# Fitting a nanobody to a phosphodiester glycosidase domain-containing protein

The site on this phosphodiester glycosidase domain-containing protein posed a problem of mixed chemistry. Built mostly from loops, it set a tryptophan and several aliphatic side chains among charged residues and backbone groups, so a binder had to cover greasy surface without stranding polar atoms. Every structure and binding outcome described here was computed rather than measured.

Target sequence: MRRALLFLALTACLNACTPIQALEVSTPVWGGSSYTVTTLDISRDALKLYWKNPQTGQPFLRFQTLRTYLAGRGETLLFATNSGIYTPQFAPLGLHVEGGKNLTRLNNARSGPGGGNFALRPNGVFWIQGSKAGIMETDAYRDSDLTPDYAAQSGPLLVSGGQIHPEFNEGSTSFKLRSGVGVCKGGPGGKMLVKFAISASPVNFYTFATFFRDALGCPDALYLDGSISALYTPDLGDGQWVNFAGMWAVTSKR

Starting nanobody: EVQLVESGGGLVQPGGSLTLSCAASGFIDNVIVMAWYRQAPGKKRELVAGILDTGNTLYMDSVKGRFTISRDNAKNSVYLQMNSLRAEDTAVYYCATSKKFPLNPGNPKAWDLWGQGTLVTVSS

Predicted structure:
């Protein structure tokens, strides 16, 4: 009788409405900033990469457009953020993989004058394959046999194998709003977790990297964007300041 | 302590134009974002436009193409040029500032400092 009542209550909820499932979001403080941190378990949370709307052939550009497309497919957008740097034509600057297909190729360019943060080697690739996620340095990714379902290249690497990027200076006065992704310890049974973080105040790269390594427990972390970042959750809404090309997103089915 | 003071509100005919101004009464360090909100009678306060210290802007859909936000970083002043005004634009307009990036700029609690408001009436 008790299990049947619980089943009927859950069935009524599923038939009448889809329960809104919030992802784990926290707001830790580190190095003079608070951060919004979204924590994902890839074995449970459907993290995917989006760029172009299959119905129109045009980039989504905005979380609202992506959310509308997903709703038409019976999916709820739970989380979205920008996946990295893009061209003026809203194309990914480096590798972008959706559904196992390389839509843009790996960018092998070496750092040089005017190359920006992306070209500050080492840079890397955040990837999803099945229920696993990882971050690889660009040359290691190129030389690997990895065939991810989703992947995006960005840079610089913040943390690689527990080591802070060699060009980061603790005393740097280059303070920016920053966003990044880490592959982090602390999952059940030793499972790795994915954590996306965005700073509320300007921080330098060294502080941001130590946030991932030391506060979040991430032996690997990758920079996504500095000057303009955006985050969608149902609680935060569509507070997007600029158009994006690639978007990391978590969805759920109705 | 420091206050934001709006000016430039008033009565205008449909299709007309107004420029709203907002200035701080004193020094505010490291203002990252400035915005205009509006509140029509009986409605919630809503975001109209925002502007970052980098110059990047955000507009609500109903005002895009008609309104232009700008700022003077040296003065910590923000402006709203309103063109092609309609009866639906009638509201009290407020400026707001934050020293932190507002992930939800539509939430009034995301802002550190608010002005007292200036009334815009578009008479049809």
């Amino acid at each position: 009788m008790r299990r049947a009542l619980l089943f009927l209550a859950l069935t009524a909820c599923l038939n009448a409405c889809t329960p809104i499932q919030a992802l784990e979001v926290s707001t830790p403080v580190w190095g003079g900033s608070s951060y919004t941190v979204t924590t994902l378990d890839i074995s449970r949370d459907a993290l995917k990469l989006y760029w172009k709307n299959p119905q129109t052939g045009q980039p989504f550009l905005r979380f609202q457009t992506l959310r509308t497309y997903l709703a038409g497919r019976g999916e709820t957008l739970l989380f979205a953020t920008n996946s990295g740097i893009y061209t003026p034509q809203f194309a990914p600057l480096g590798l972008h993989v959706e559904g196992g297909k390389n839509l843009t190729r790996l960018n092998n360019a070496r750092s040089g004058p005017g190359g920006g943060n992306f070209a500050l080697r080492p840079n890397g690739v955040f990837w999803i394959q099945g229920s696993k996620a990882g971050i690889m340095e660009t040359d290691a990714y190129r030389d690997s046999d990895l065939t991810p379902d989703y992947a995006a290249q960005s840079g610089p690497l913040l943390v690689s194998g527990g080591q802070i990027h060699p060009e980061f200076n603790e005393g740097s006065t280059s303070f920016k709003l920053r966003s990044g992704v880490g592959v982090c310890k602390g999952g059940p049974g030793g499972k790795m977790l994915v954590k996306f973080a965005i700073s509320a105040s300007p921080v330098n790269f060294y502080t941001f990297a130590t946030f991932f390594r030391d506060a979040l427990g991430c032996p690997d972390a990758l920079y996504l964007d500095g000057s303009i970042s955006a985050l969608y959750t149902p609680d935060l809404g569509d507070g997007q300041w600029v158009n994006f090309a690639g978007m990391w997103a978590v969805t759920s089915k109705r | 302590e420091v206050q934001l003071v709006e000016s430039g509100g008033g009565l205008v005919q449909p299709g007309g134009s107004l420029t709203l101004s907002c200035a701080a009464s004193g020094f505010i360090d490291n203002v990252i974002v400035m915005a205009w909100y509006r509140q029509a009678p009986g409605k919630k306060r809503e975001l109209v436009a925002g502007i970052l210290d980098t110059g990047n802007t955000l507009y609500m859909d109903s005002v895009k193409g008609r309104f232009t936000i700008s700022r003077d970083n040296a003065k910590n002043s923000v402006y709203l040029q309103m063109n092609s005004l309609r009866a639906e634009d009638t509201a009290v307009y407020y400026c707001a500032t934050s020293k932190k990036f507002p992930l939800n700029p539509g939430n009034p609690k995301a802002w550190d400092l608010w002005g007292q408001g200036t009334l815009v009436t578009v008479s049809s």

Numbering is sequential along each chain and follows no antibody scheme. All substitutions were in the nanobody, and each mutant was compared with the parent sequence, meaning the best design up to that point.

## 1. I51L and P102Y

In CDR2, I51 grazed target W241, while P102 in CDR3 rested against it. With both substitutions in place, the target was predicted to be engaged less well than by the parent sequence. No reliable pose emerged, leaving the cause unclear, and the pair was dropped.

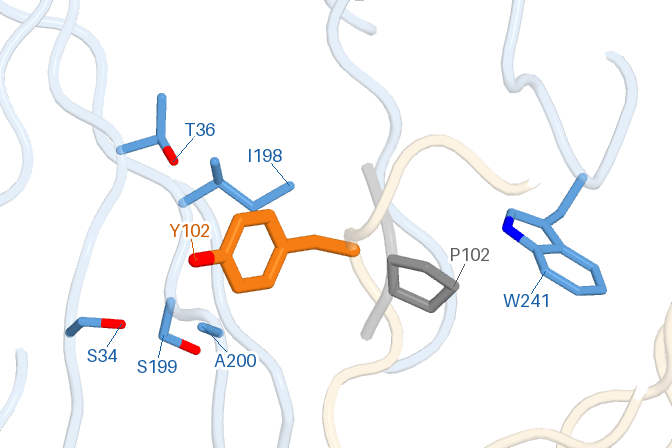
P102Y laid onto the parent pose near target I198 and W241, with the old side chain gray, the new one orange and target residues blue. Throughout, dashed lines are the polar contacts of just the one model drawn; the discussion ignores those that don't recur across predictions.

## 2. N56V

N56 in CDR2 lay against target I228 and V242. N56V left the modelled hold far tighter and was carried forward. Valine only brushed target I228, V242 and W241, so the gain probably came from removing a polar amide from hydrophobic surroundings rather than from extra packing.

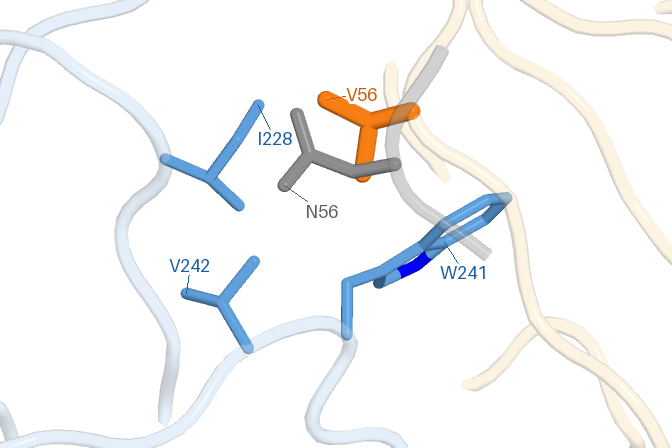
N56V beside target I228, W241 and V242.

## 3. G106R

G106 in CDR3 had no consistent contact with the target. Swapping in arginine gave a stronger predicted binder, which became the parent sequence. R106 hydrogen-bonded to the backbone of target D238, apparently outweighing any repulsion from nearby target R62.

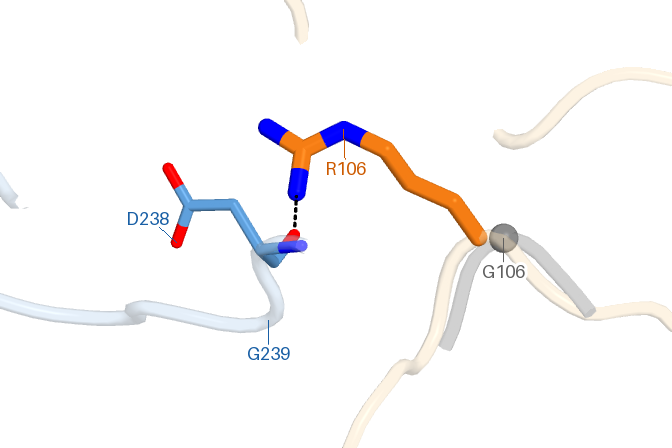
G106R beside target D238 and G239.

## 4. D53Y and L103T

D53 in CDR2 had no regular partner, whereas L103 in CDR3 touched target T36, I198, L231 and L236. With both substitutions, predicted engagement improved, and both were kept. Y53 covered target L177 and P202, while the smaller T103 retained target L231 and L236. The new aromatic packing plausibly helped, though this mutant could not separate the two effects.

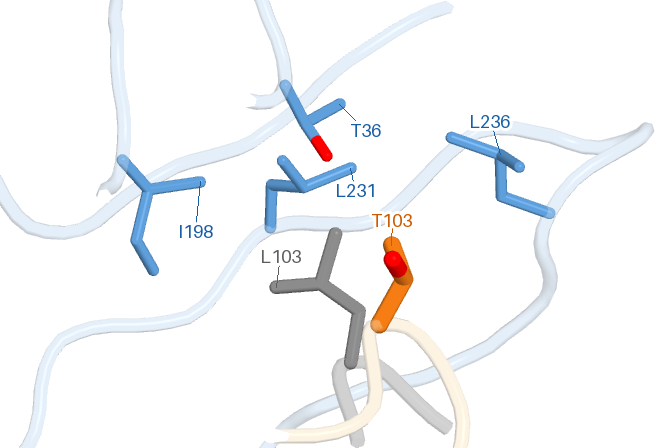
L103T among target T36, I198, L231 and L236.

## 5. Y53R

Y53 sat against target L177 and P202. Y53R left the computed grip far looser, so tyrosine stayed. Arginine found no lasting contact, suggesting that this nonpolar patch rewarded a ring and offered little to a flexible, charged side chain.

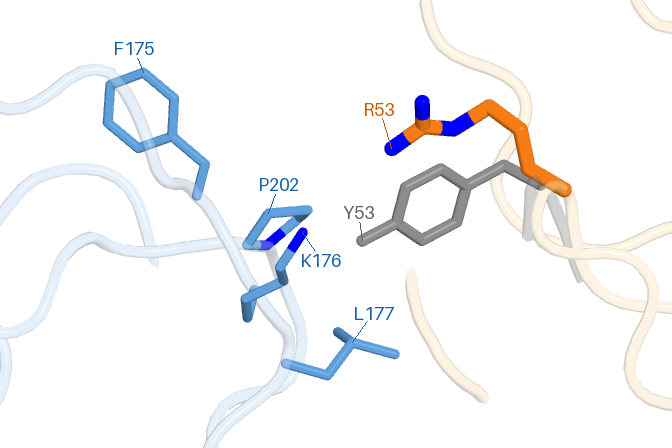
Y53R near target F175, K176, L177 and P202.

## 6. L52Y and R106Y

L52 in CDR2 bridged target I228 and W241, and R106 bonded to the backbone of target D238. Introducing two tyrosines made a much weaker predicted binder, and neither was kept. Y52 exchanged target W241 for L177, which binder Y53 no longer reached, and Y106 merely skimmed target D238. Either the rearranged packing or the lost hydrogen bond could have been responsible.

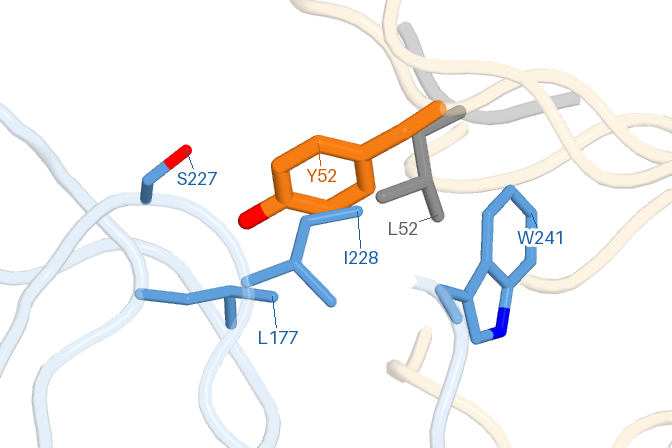
L52Y among target L177, I228 and W241.

## 7. L58D and F101D

L58 in CDR2 leaned on target W241. F101 in CDR3 nestled among target L177, A200, I228 and W241, sharing a backbone hydrogen bond with that alanine. With aspartate at both positions, modelled engagement was far worse, and the parent sequence stood. The mutant had no dependable pose, but burying carboxylates against hydrophobic surface would likely have been costly.

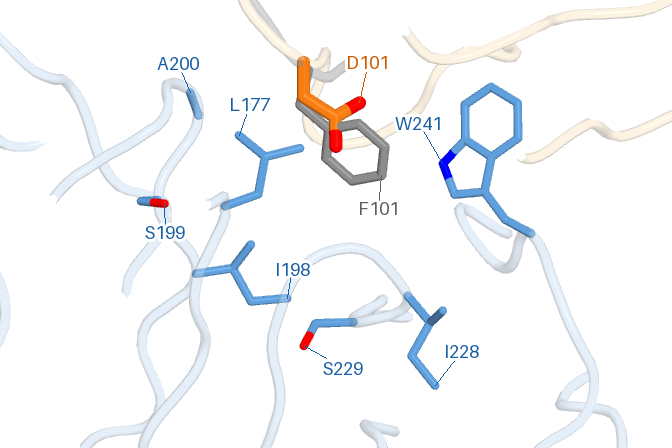
F101D with target L177, A200, I228 and W241.

## 8. F101M and N104Y

F101 occupied that same hydrophobic cluster, while N104 in CDR3 bonded to the backbone of target L236 and touched target G237. The two substitutions left the predicted hold much looser and were discarded. M101 kept its backbone bond but lost target I228. Y104 traded its hydrogen bond for packing against target L231 and L236, and binder T103 lost contact with the latter. Either substitution might have done the damage.

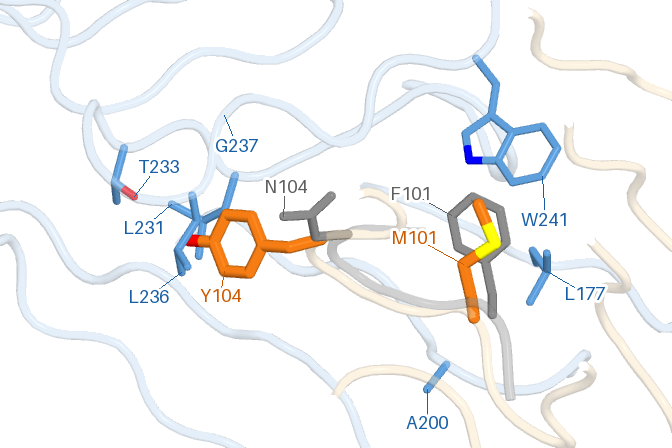
F101M and N104Y with target L177, A200, L231, L236 and W241.

## 9. I51L and V56Y

I51 lightly touched target W241, and V56 now rested on target I228. Swapping in leucine and tyrosine weakened predicted binding, so neither was retained. L51 remained peripheral, while Y56 reached target I228 and V242. The contacts did not explain the decline.

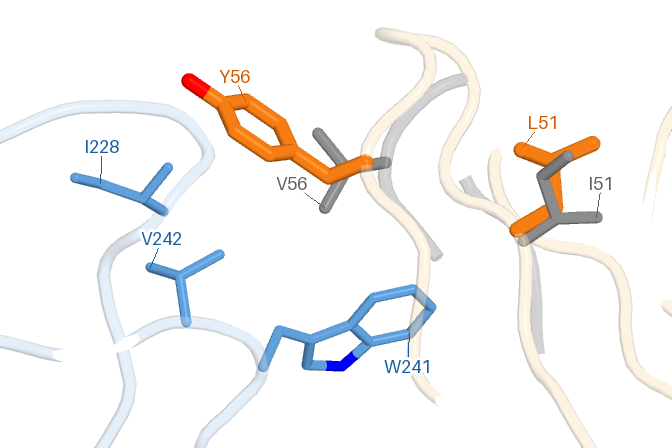
V56Y and I51L near target I228, W241 and V242.

## 10. F101P

F101 supplied both ring packing and the backbone bond to target A200. With proline there, the target was engaged far less well in the prediction, and phenylalanine stayed. No trustworthy pose was found. Proline lacks both an aromatic ring and a backbone NH, so it may have disrupted packing and hydrogen bonding together.

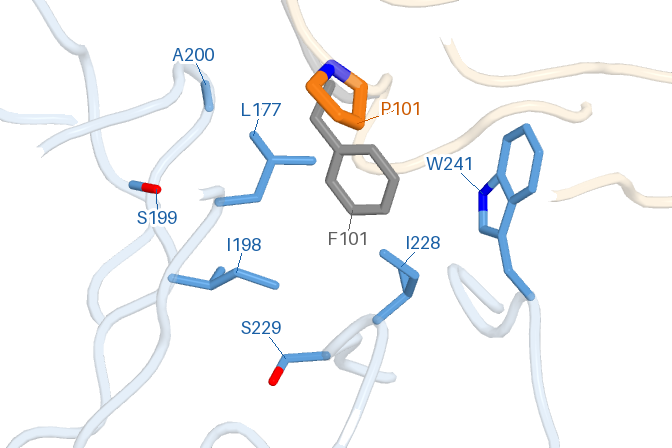
F101P laid onto the parent pose among target L177, A200, I228 and W241.

## 11. Y53D and N104Y

Y53 covered target L177 and P202, and N104 bonded to the backbone of target L236. Replacing both loosened the computed hold greatly, and the mutant was set aside. D53 had no stable contact, and Y104 lay against target L231, T233 and L236 without the hydrogen bond. Given mutant 5, losing the ring at 53 probably contributed; N104Y was never tested alone.

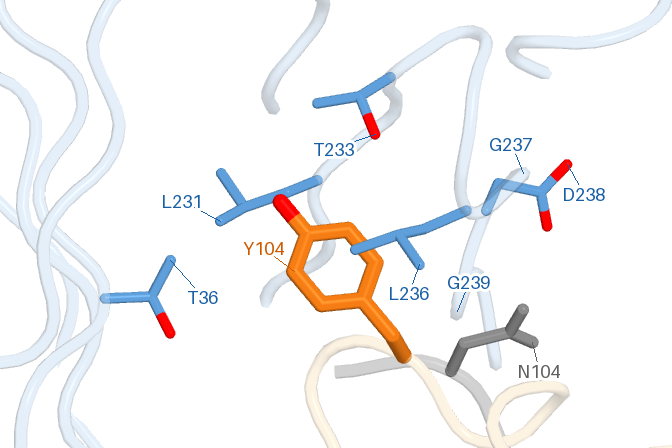
N104Y beside target L231, T233, L236 and G237.

## 12. L58N

L58 lay against target W241. Asparagine here made a weaker predicted binder and was not adopted. N58 still touched that tryptophan and even bonded to its backbone, but binder F101 lost packing with target A200, as did binder T103 with target L231. The added hydrogen bonding may not have repaid the cost of stripping water from an amide.

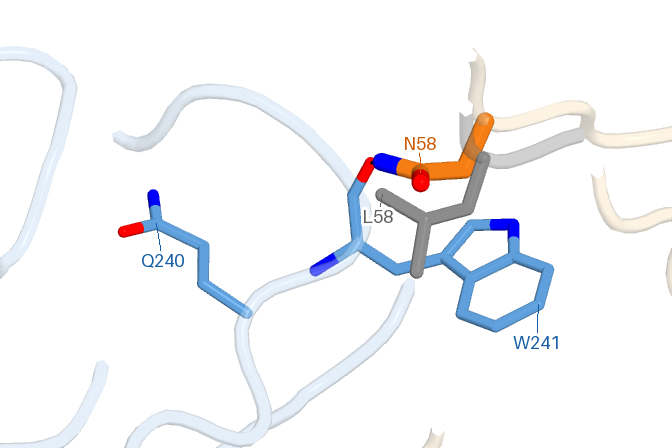
L58N beside target Q240 and W241.

## 13. N104D

N104 contacted target G237 and the backbone of target L236. With N104D in place, predicted engagement was about as good as before, and the parent sequence was retained. D104 bonded to the backbone of target D238 instead, while binder T103 gave up target L231 and L236 for a backbone bond with target G239. Gains and losses seemingly cancelled.

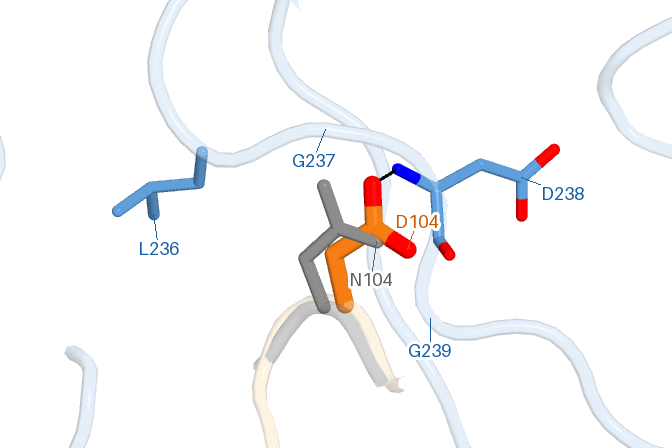
N104D along target L236, G237, D238 and G239.

## 14. G50F

G50 in CDR2 scarcely reached target W241. G50F left the modelled grip far looser, so glycine remained. The new ring met that tryptophan, and hydrogen bonds appeared elsewhere, but binder V33, L52 and Y53 lost target W241, I228 and L177, respectively. The extra bulk probably pushed its neighbors out of position.

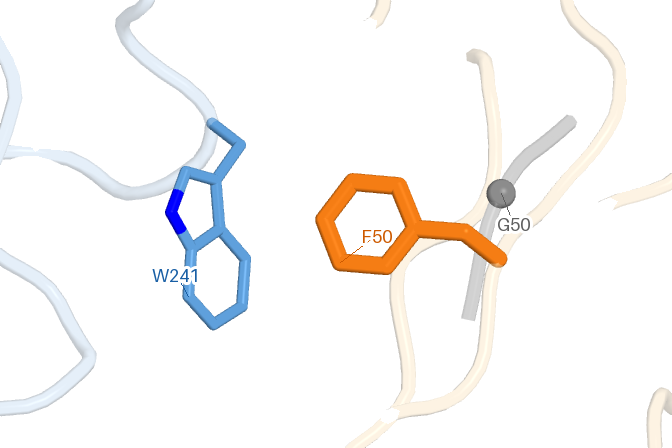
G50F beside target W241.

## 15. L52H and F101V

L52 and F101 both touched target I228 and W241, with F101 also reaching target L177 and A200. Swapping in histidine and valine gave a far weaker predicted binder, which was dropped. H52 kept only target W241, and V101 only target L177 and its backbone bond. Thinner hydrophobic coverage, notably of target I228, was the likely cause, though neither substitution was isolated.

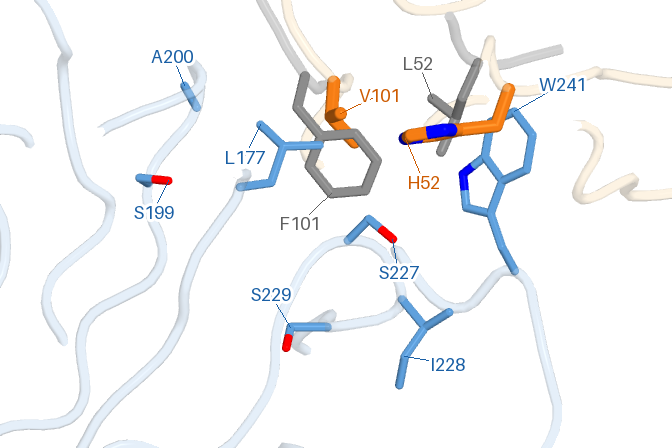
F101V and L52H among target L177, A200, I228 and W241.

## 16. T57F

T57 in CDR2 made glancing contact with target W241. With T57F, computed engagement was essentially unchanged, and threonine stayed. The ring likewise only brushed the tryptophan, suggesting a position at the margin of the interface.

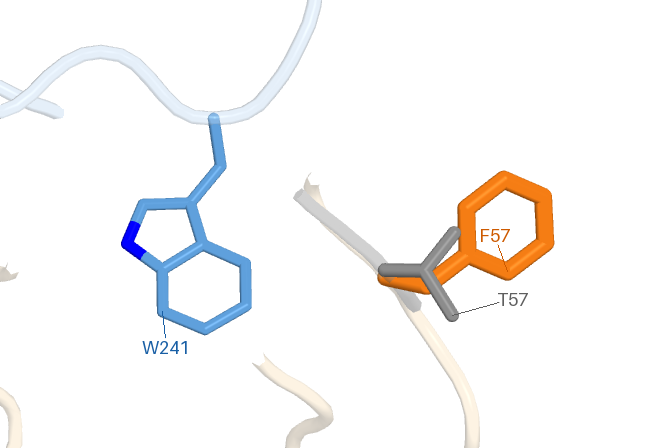
T57F near target W241.

## The final design

The best design carried D53Y, N56V, L103T and G106R. It was predicted to bind far better than the starting nanobody, with a confidently modelled interface.

Final sequence: EVQLVESGGGLVQPGGSLTLSCAASGFIDNVIVMAWYRQAPGKKRELVAGILYTGVTLYMDSVKGRFTISRDNAKNSVYLQMNSLRAEDTAVYYCATSKKFPTNPRNPKAWDLWGQGTLVTVSS

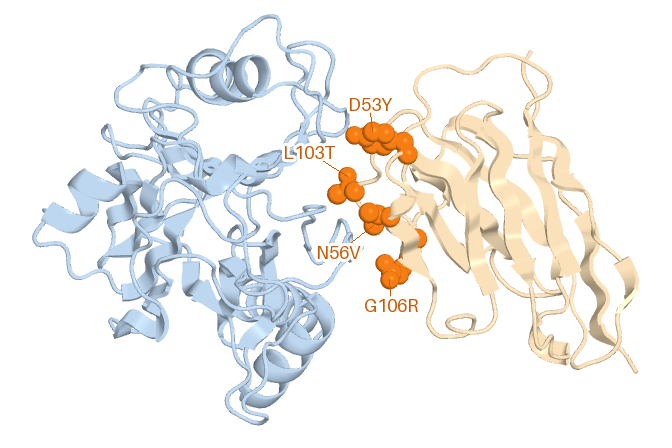
The final complex, with the target pale blue, the binder pale orange and the substituted side chains as orange spheres.

## What this target wants

The predictions favored closely fitted hydrophobic coverage of target W241, I228, L177 and P202. Binder F101 was central, pairing an aromatic ring with a backbone bond to target A200. Around it, the preferred nanobody had leucines at 52 and 58, tyrosine at 53 and a compact valine at 56, supported by I32, V33, K100 and P105.

Along the target loop from L236 to G239, the models favored hydrogen bonds to the backbone, from arginine at binder position 106 and either asparagine or aspartate at 104. Threonine sufficed at 103.

They disfavored charged or amide side chains on the hydrophobic patch, proline at binder position 101 and a bulky ring at 50. New contacts were no guarantee of better predicted binding, particularly when they disturbed the central packing.